The target was a glutaredoxin family protein from Bacillales, or possibly one domain of it. The site lay where a helix ended and a short loop led into a strand, and the binder was a nanobody of 120 residues. All structures and effects on binding described here were computed by a predictive model, not measured in a laboratory.

Target sequence: MENKKITVYFSDYCGHCANLKAWLTKKGVPFKAINTENPEVTKELKKRGVTAVPFTIIEDELTGEKDEIIGFNQKKFENICF

Starting nanobody: QVQLVESGGGLVQAGGSLRLSCAASGSTSGLILMGWYRQAPGKQRELVAAIDSGGTPIYGDFVKGRFTISRGNAKNTVYLQMNSLSVEDTAVYYCAALILEDDGWYAFYWGQGTQVTVSS

Folding the sequences together gives this model.
Amino acid sequence: MENKKITVYFSDYCGHCANLKAWLTKKGVPFKAINTENPEVTKELKKRGVTAVPFTIIEDELTGEKDEIIGFNQKKFENICF
Amino acid sequence: QVQLVESGGGLVQAGGSLRLSCAASGSTSGLILMGWYRQAPGKQRELVAAIDSGGTPIYGDFVKGRFTISRGNAKNTVYLQMNSLSVEDTAVYYCAALILEDDGWYAFYWGQGTQVTVSS
Repeated sequence: MENKKITVYFSDYCGHCANLKAWLTKKGVPFKAINTENPEVTKELKKRGVTAVPFTIIEDELTGEKDEIIGFNQKKFENICF
Repeated sequence: QVQLVESGGGLVQAGGSLRLSCAASGSTSGLILMGWYRQAPGKQRELVAAIDSGGTPIYGDFVKGRFTISRGNAKNTVYLQMNSLSVEDTAVYYCAALILEDDGWYAFYWGQGTQVTVSS
């Protein structure tokens, strides 16, 4: 876990985004949150084919490997981080 | 930027009580939560209790009313009253602060941990 950098793209009006933040908090997991109400952020996500939030990028800081999760998927988070 | 100092751990018999305390120093701008997490050998760290800046507590499911978190008169101090302790409560208890920093990070700051050992 301690070698993972977690970035969460979110919207203030997204219930699944709030649930993900609460779950990471309960797990004691640090993360960066990027609000998609910034239109440049939304434009970049569309270019990547990402049309839904929460969208999470998990980077292994030792290897540089990146994993992506669309939506709040606890099992996928656990498989990657734990 | 934030330092956490905890105390109050130790050895106690099952059914007994302990009171943990934690004081934060440094910049607490952006503080979201302050409280305790615990970790037993071979297990993941888990939430015990935390209290937000508005005074609202949250507890881990295993607490089942046995523990109470409170804020001290000094706003950067929290207390955890642990009653009806059992062997399963044996762990290192870490004080933690969750801070939303200016760069958008939800960062955890951790104390050194205090050992709680419950004997049968």

Residues are numbered sequentially along each chain, not by an antibody scheme. In the starting model, the binder's CDR3 loop ran alongside the target strand, with Gly104 and Tyr106 forming backbone hydrogen bonds to target Ala33 and Phe31, respectively. From the binder's framework, Tyr37 and Trp110 met target Gly28, Leu47 lay against target Lys26, and Gln44 hydrogen-bonded to target Lys27. Each round made substitutions in the parent, the best binder so far, and was judged against it.

Round 1 combined T56S, I99V and Y106R. Binder Thr56 and Ile99 had no stable target contacts, whereas Tyr106 rested against target Phe31 and Ala33. The set was predicted to be probably damaging, and the parent was kept. Arg106 preserved its interactions with Phe31 but lost Ala33, and binder Leu98 lost target Thr25. The arginine also sat near target Lys21, so repulsion between positive charges may have contributed.

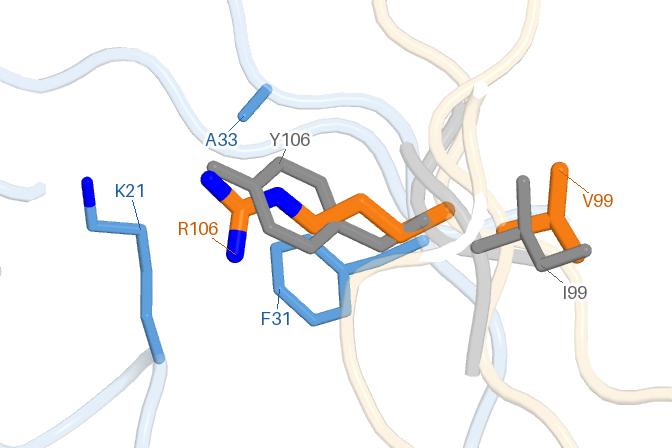
Y106R and I99V near target Lys21, Phe31 and Ala33, with old side chains in gray, new ones in orange and target residues in blue. The close-ups each come from a single predicted structure, whose polar contacts are dashed; the text counts only contacts that most of the models share.

Round 2 paired W105D with F108N. Binder Trp105 had covered target Lys5, Pro30, Phe31 and Lys32, while Phe108 covered target Thr25 and the loop from Gly28 to Pro30. The pair was predicted to be severely damaging. No reliable bound arrangement emerged, plausibly because small polar groups could not replace the broad surfaces of the aromatic rings.

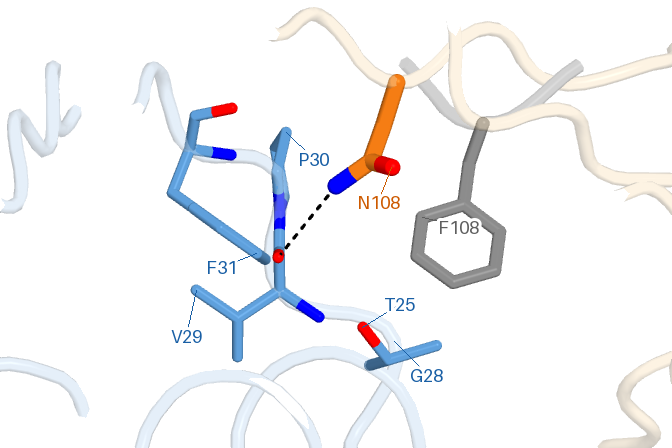
F108N beside target Thr25 and Gly28 through Phe31.

In round 3, Y106I alone replaced the ring that lay on target Phe31 and Ala33. This was predicted to be highly damaging, and the binder could not be placed with confidence. Isoleucine branches close to the backbone and probably could not reproduce the reach and flat face of tyrosine.

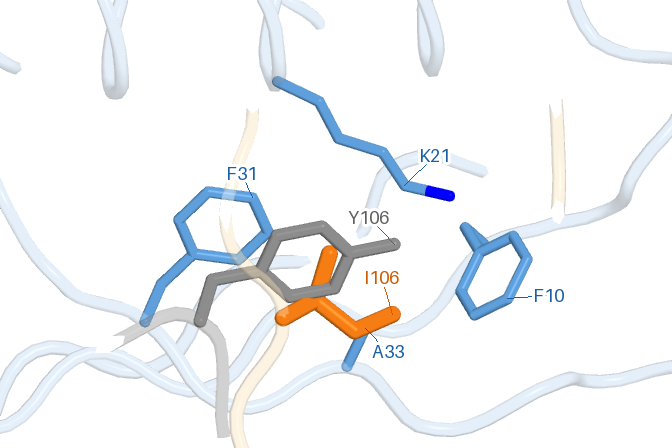
Y106I with target Phe10, Lys21, Phe31 and Ala33.

Round 4 introduced L98M at a CDR3 position in contact with target Thr25. Although chemically conservative, the substitution was predicted to be severely damaging. The complex became uncertain; the longer, more flexible methionine may have fitted poorly beside the threonine.

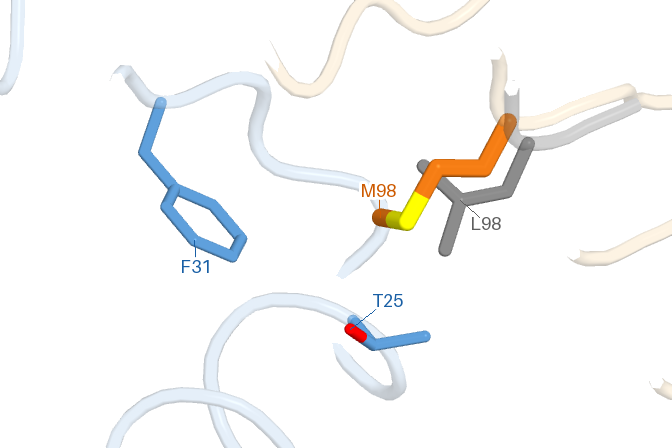
L98M with target Thr25 and Phe31.

Round 5 tested D103Y, at a binder aspartate that only grazed target Lys32. A strongly damaging effect was predicted, with no dependable model of the complex. Loss of a negative charge near the lysine might have mattered, but so slight a contact did not readily explain the result.

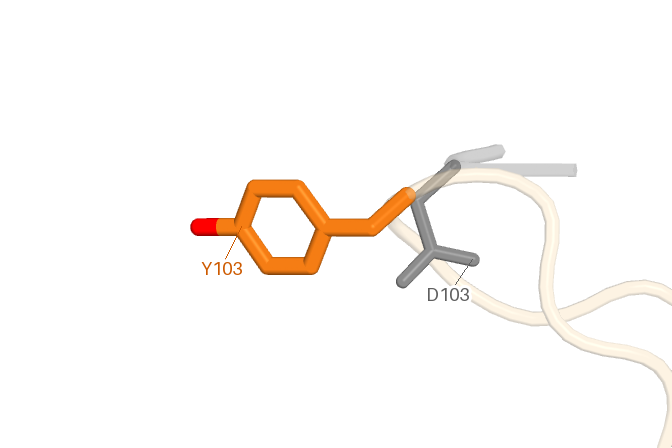
D103Y, with no target residue close enough to be drawn.

Round 6 made F108P, replacing the ring that lay over target Thr25 and the adjoining loop. The prediction was that this would be severely damaging. The binder had no well-defined placement, perhaps because proline both removed much of the packing surface and restricted the CDR3 backbone.

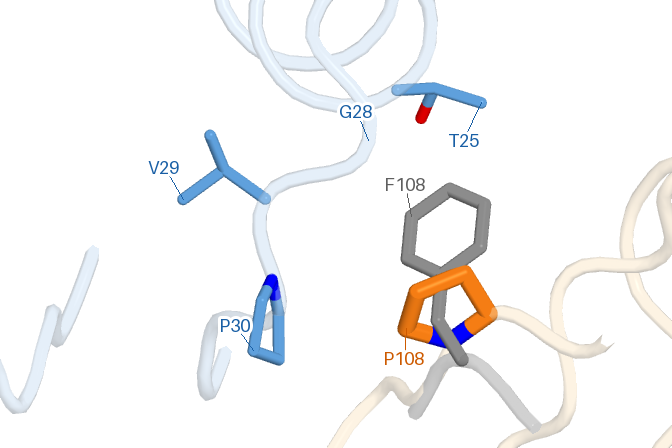
F108P with target Thr25, Gly28, Val29 and Pro30.

Round 7 placed S29F in CDR1, where the serine had no lasting contact with the target. The substitution was predicted to be advantageous, and this design became the parent. Binder Phe29 made no lasting contact either, so the interface offered no direct explanation.

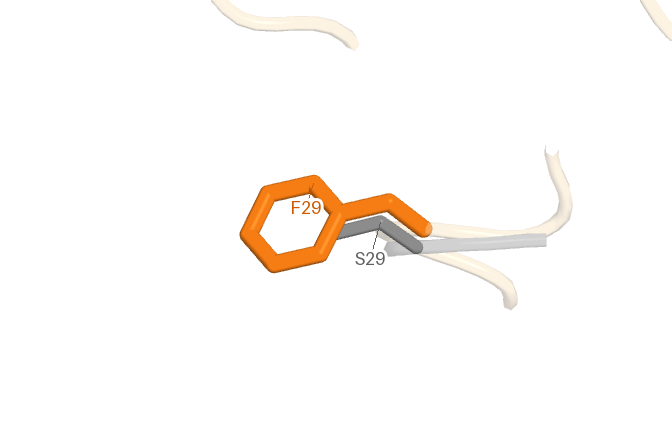
S29F, with no target residue near enough to show.

Round 8 brought together L98I, D103Y and Y106R. The leucine had touched target Thr25, the aspartate had brushed Lys32, and the tyrosine had engaged Phe31 and Ala33. Together they were predicted to be highly damaging, leaving no trustworthy complex to inspect. D103Y had already fared badly alone, but its share here could not be separated.

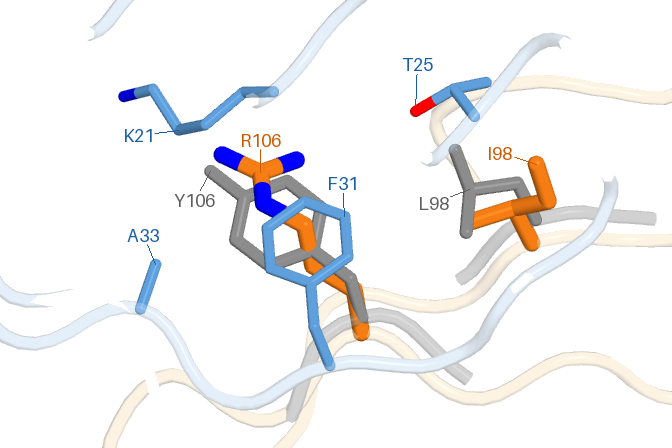
Y106R and L98I with target Lys21, Thr25, Phe31 and Ala33.

Round 9 changed CDR3 with D102P and A107I. Binder Asp102 had no stable target contact, and Ala107 only skimmed target Pro30. The pair was predicted to be advantageous and was carried forward. Neither new residue added contacts, and binder Trp105 no longer rested on Pro30. Proline and a branched side chain might have steadied the loop, although neither substitution was tested alone.

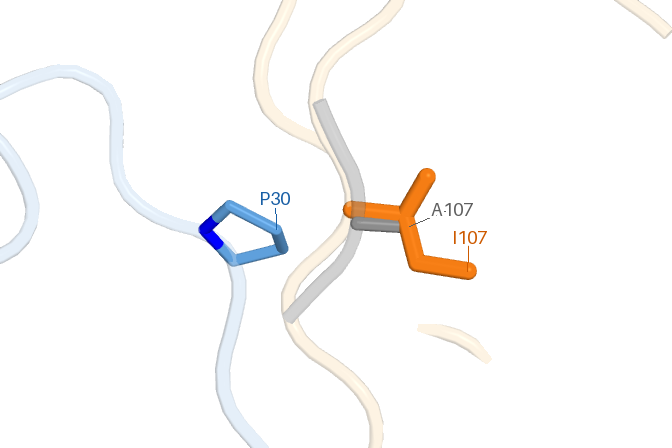
A107I beside target Pro30.

In round 10, Y106R accompanied F108S. In this parent, the tyrosine lay on target Phe31 and Ala33, and the phenylalanine on Thr25, Gly28 and Val29. The combination was predicted to be severely damaging. No convincing complex formed in the model, consistent with the removal of aromatic packing from both the strand and the loop of the site.

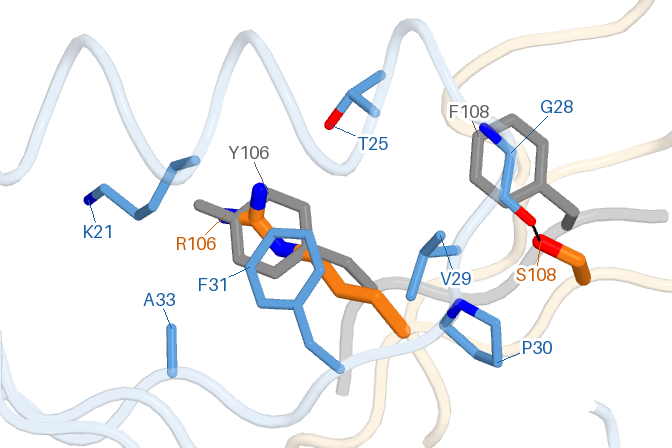
F108S and Y106R with target Lys21, Thr25, Gly28 through Phe31, and Ala33.

Round 11 applied F108P to the updated parent, removing the ring from target Thr25, Gly28 and Val29. It was again predicted to be highly damaging, and the binder's position was unresolved. The substitutions gained since round 6 apparently could not compensate for proline here.

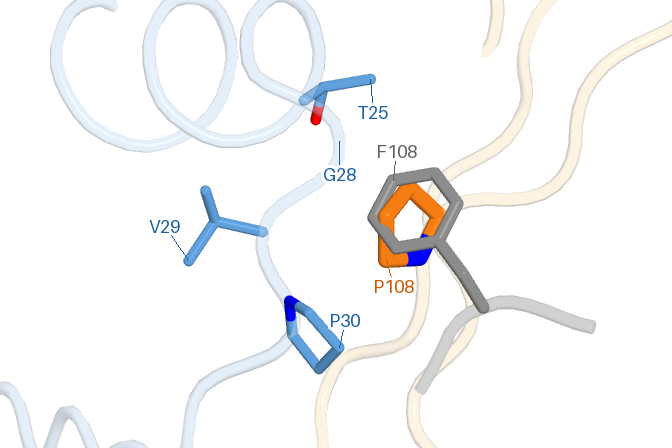
F108P beside target Thr25 and Gly28 through Pro30.

Round 12 combined L98A, Y106P and the reversion I107A. The old side chains had met target Thr25, the Phe31 and Ala33 pair, and, faintly, Pro30. A severely damaging effect was predicted, without a reliable bound structure. All three side chains became smaller, and proline lacks the amide hydrogen used in strand pairing, so both packing and backbone bonding may have suffered.

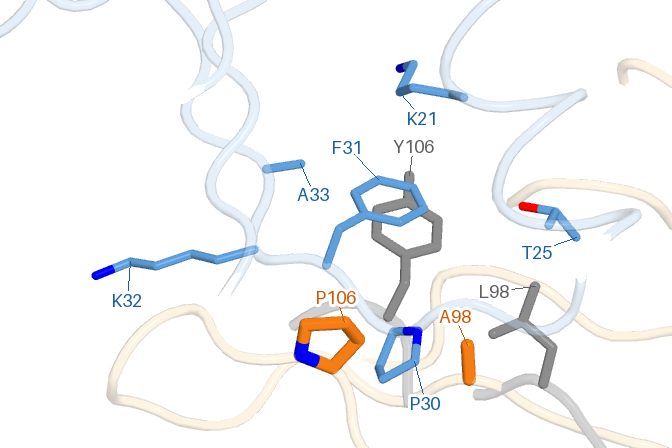
Y106P and L98A with target Lys21, Thr25 and Pro30 through Ala33.

Round 13 joined L33Q in CDR1 with Y106F. Binder Leu33 had lightly touched target Thr25, while Tyr106 lay against target Phe31 and Ala33. The two were predicted to be strongly damaging, and the binding geometry became uncertain. Keeping an aromatic ring was therefore not enough in this variant, although the cause could have been the missing hydroxyl, the new glutamine or both.

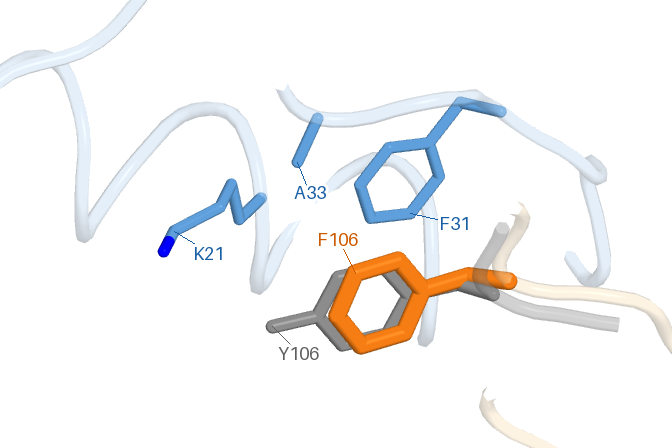
Y106F with target Lys21, Phe31 and Ala33.

Round 14 tested L98Q, replacing the leucine that rested on target Thr25. This was predicted to be advantageous, and the substitution entered the parent. Binder Gln98 kept the packing and added a hydrogen bond to Thr25. Threonine offers a hydroxyl as well as a methyl group, which probably explains why glutamine suited it whereas methionine, similar in length but lacking an amide, did not.

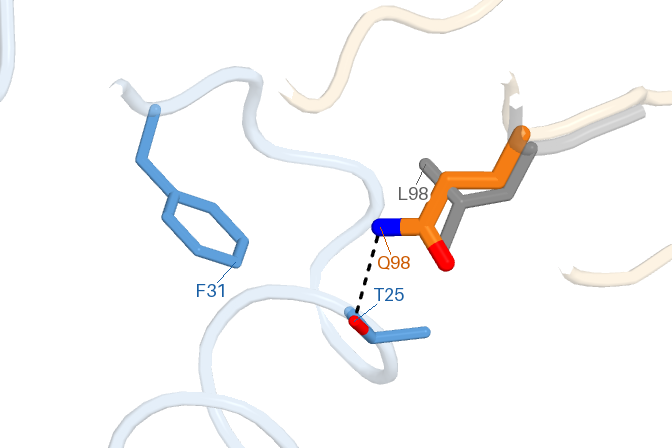
L98Q with target Thr25 and Phe31.

Round 15 made P57L in CDR2, at a proline with no persistent target contact. The change was predicted to be tolerated, with essentially no gain or loss, and the parent was retained. Binder Leu57 likewise found no steady partner, consistent with a position outside the interface.

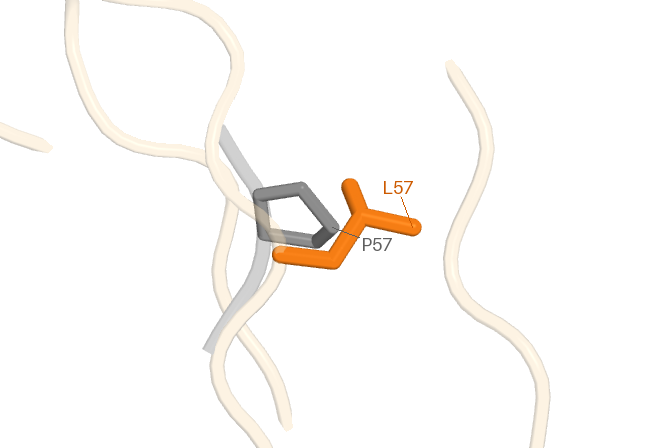
P57L, with no target residue within drawing range.

Round 16 comprised D103Q, I107Y and F108T. The aspartate and isoleucine had only marginal contact with target Lys32 and Pro30, respectively, whereas the phenylalanine covered Thr25, Gly28 and Val29. This set was predicted to be severely damaging and yielded no credible bound arrangement. Loss of binder Phe108 was a plausible cause, in line with earlier rounds, but was not isolated.

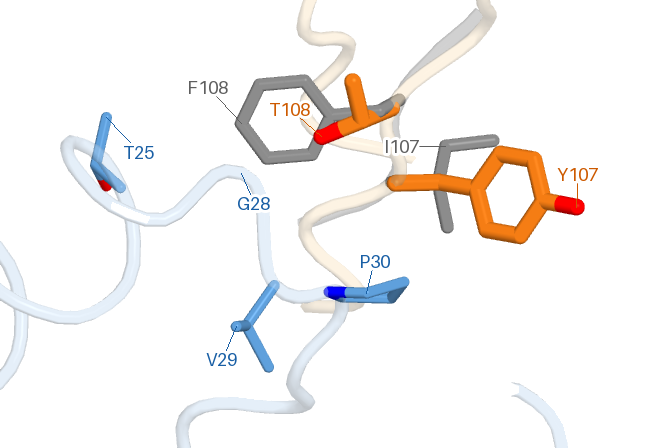
F108T and I107Y with target Thr25, Gly28, Val29 and Pro30.

Round 17 introduced T56I, E101Y and I107L. Binder Thr56 and Glu101 had no stable target contacts, and Ile107 just reached target Pro30. The combination was predicted to be advantageous and became the parent. Ile56 and Tyr101 gained no steady contacts, and Leu107 still only brushed Pro30. The contacts thus left the gain unexplained, and no single substitution could be credited.

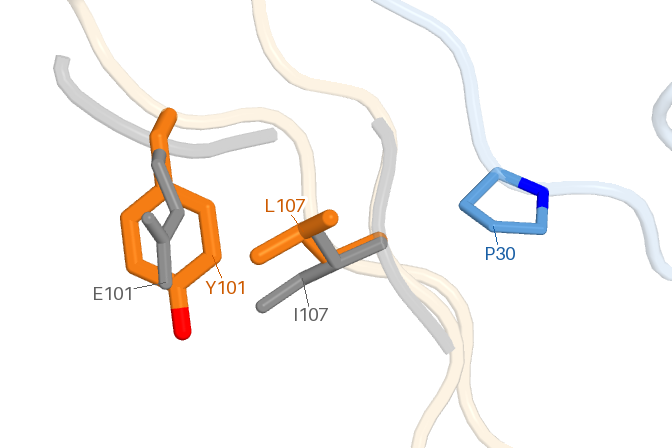
I107L and E101Y, shown with target Pro30.

In round 18, Y106V replaced the tyrosine lying on target Phe31 and Ala33. The substitution was predicted to be damaging and was not kept. Binder Val106 retained the backbone hydrogen bond and packing with Phe31 but lost Ala33, and binder Gln44 lost a contact that the parent made with target Phe82. As with isoleucine, a short branched side chain probably covered too little of the strand.

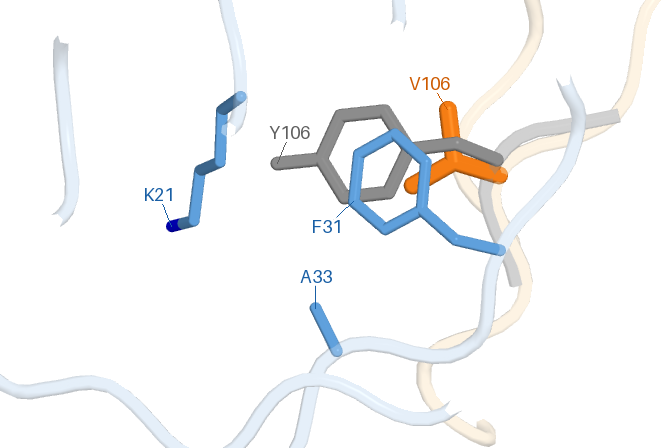
Y106V with target Lys21, Phe31 and Ala33.

The best design overall was that of round 17, which carried S29F, T56I, L98Q, E101Y, D102P and A107L relative to the start. It was predicted to be far better than the starting nanobody, and its interface was modelled with confidence.

Final nanobody: QVQLVESGGGLVQAGGSLRLSCAASGSTFGLILMGWYRQAPGKQRELVAAIDSGGIPIYGDFVKGRFTISRGNAKNTVYLQMNSLSVEDTAVYYCAAQILYPDGWYLFYWGQGTQVTVSS

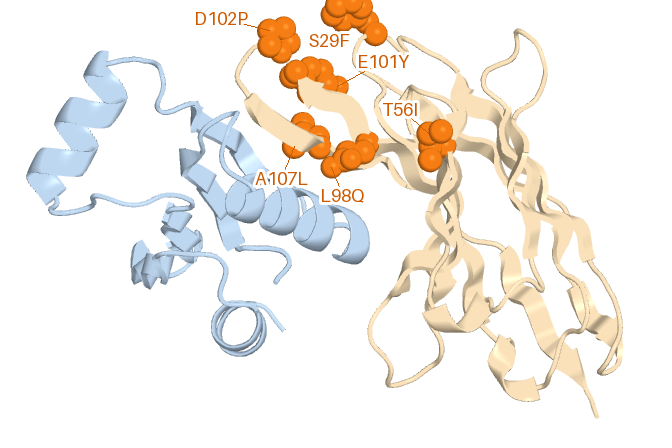
The whole final complex, with the target in pale blue, the binder in pale orange and side chains that differ from the start as orange spheres.

For this target, the predictions favored a CDR3 that paired its backbone with the target strand through Gly104 and Tyr106 and laid large aromatic side chains across the site. Binder Trp105 covered target Lys5, Phe31 and Lys32; Tyr106 covered target Phe31 and Ala33; and Phe108 covered target Thr25, Gly28 and Val29. At binder position 98 they favored glutamine, which could both pack against and hydrogen-bond to target Thr25. Framework residues Tyr37, Gln44, Leu47 and Trp110 completed the interface but were never varied.

The predictions disfavored methionine at binder position 98, tyrosine at 103, and every variant that replaced Trp105, Tyr106 or Phe108, although Trp105 was changed only in combination. Proline at 106 or 108 and positive charge near target Lys21 appeared best avoided. Overall, they favored preserving the aromatic core, giving target Thr25 a polar partner, and seeking further gains at loop positions with little or no direct contact.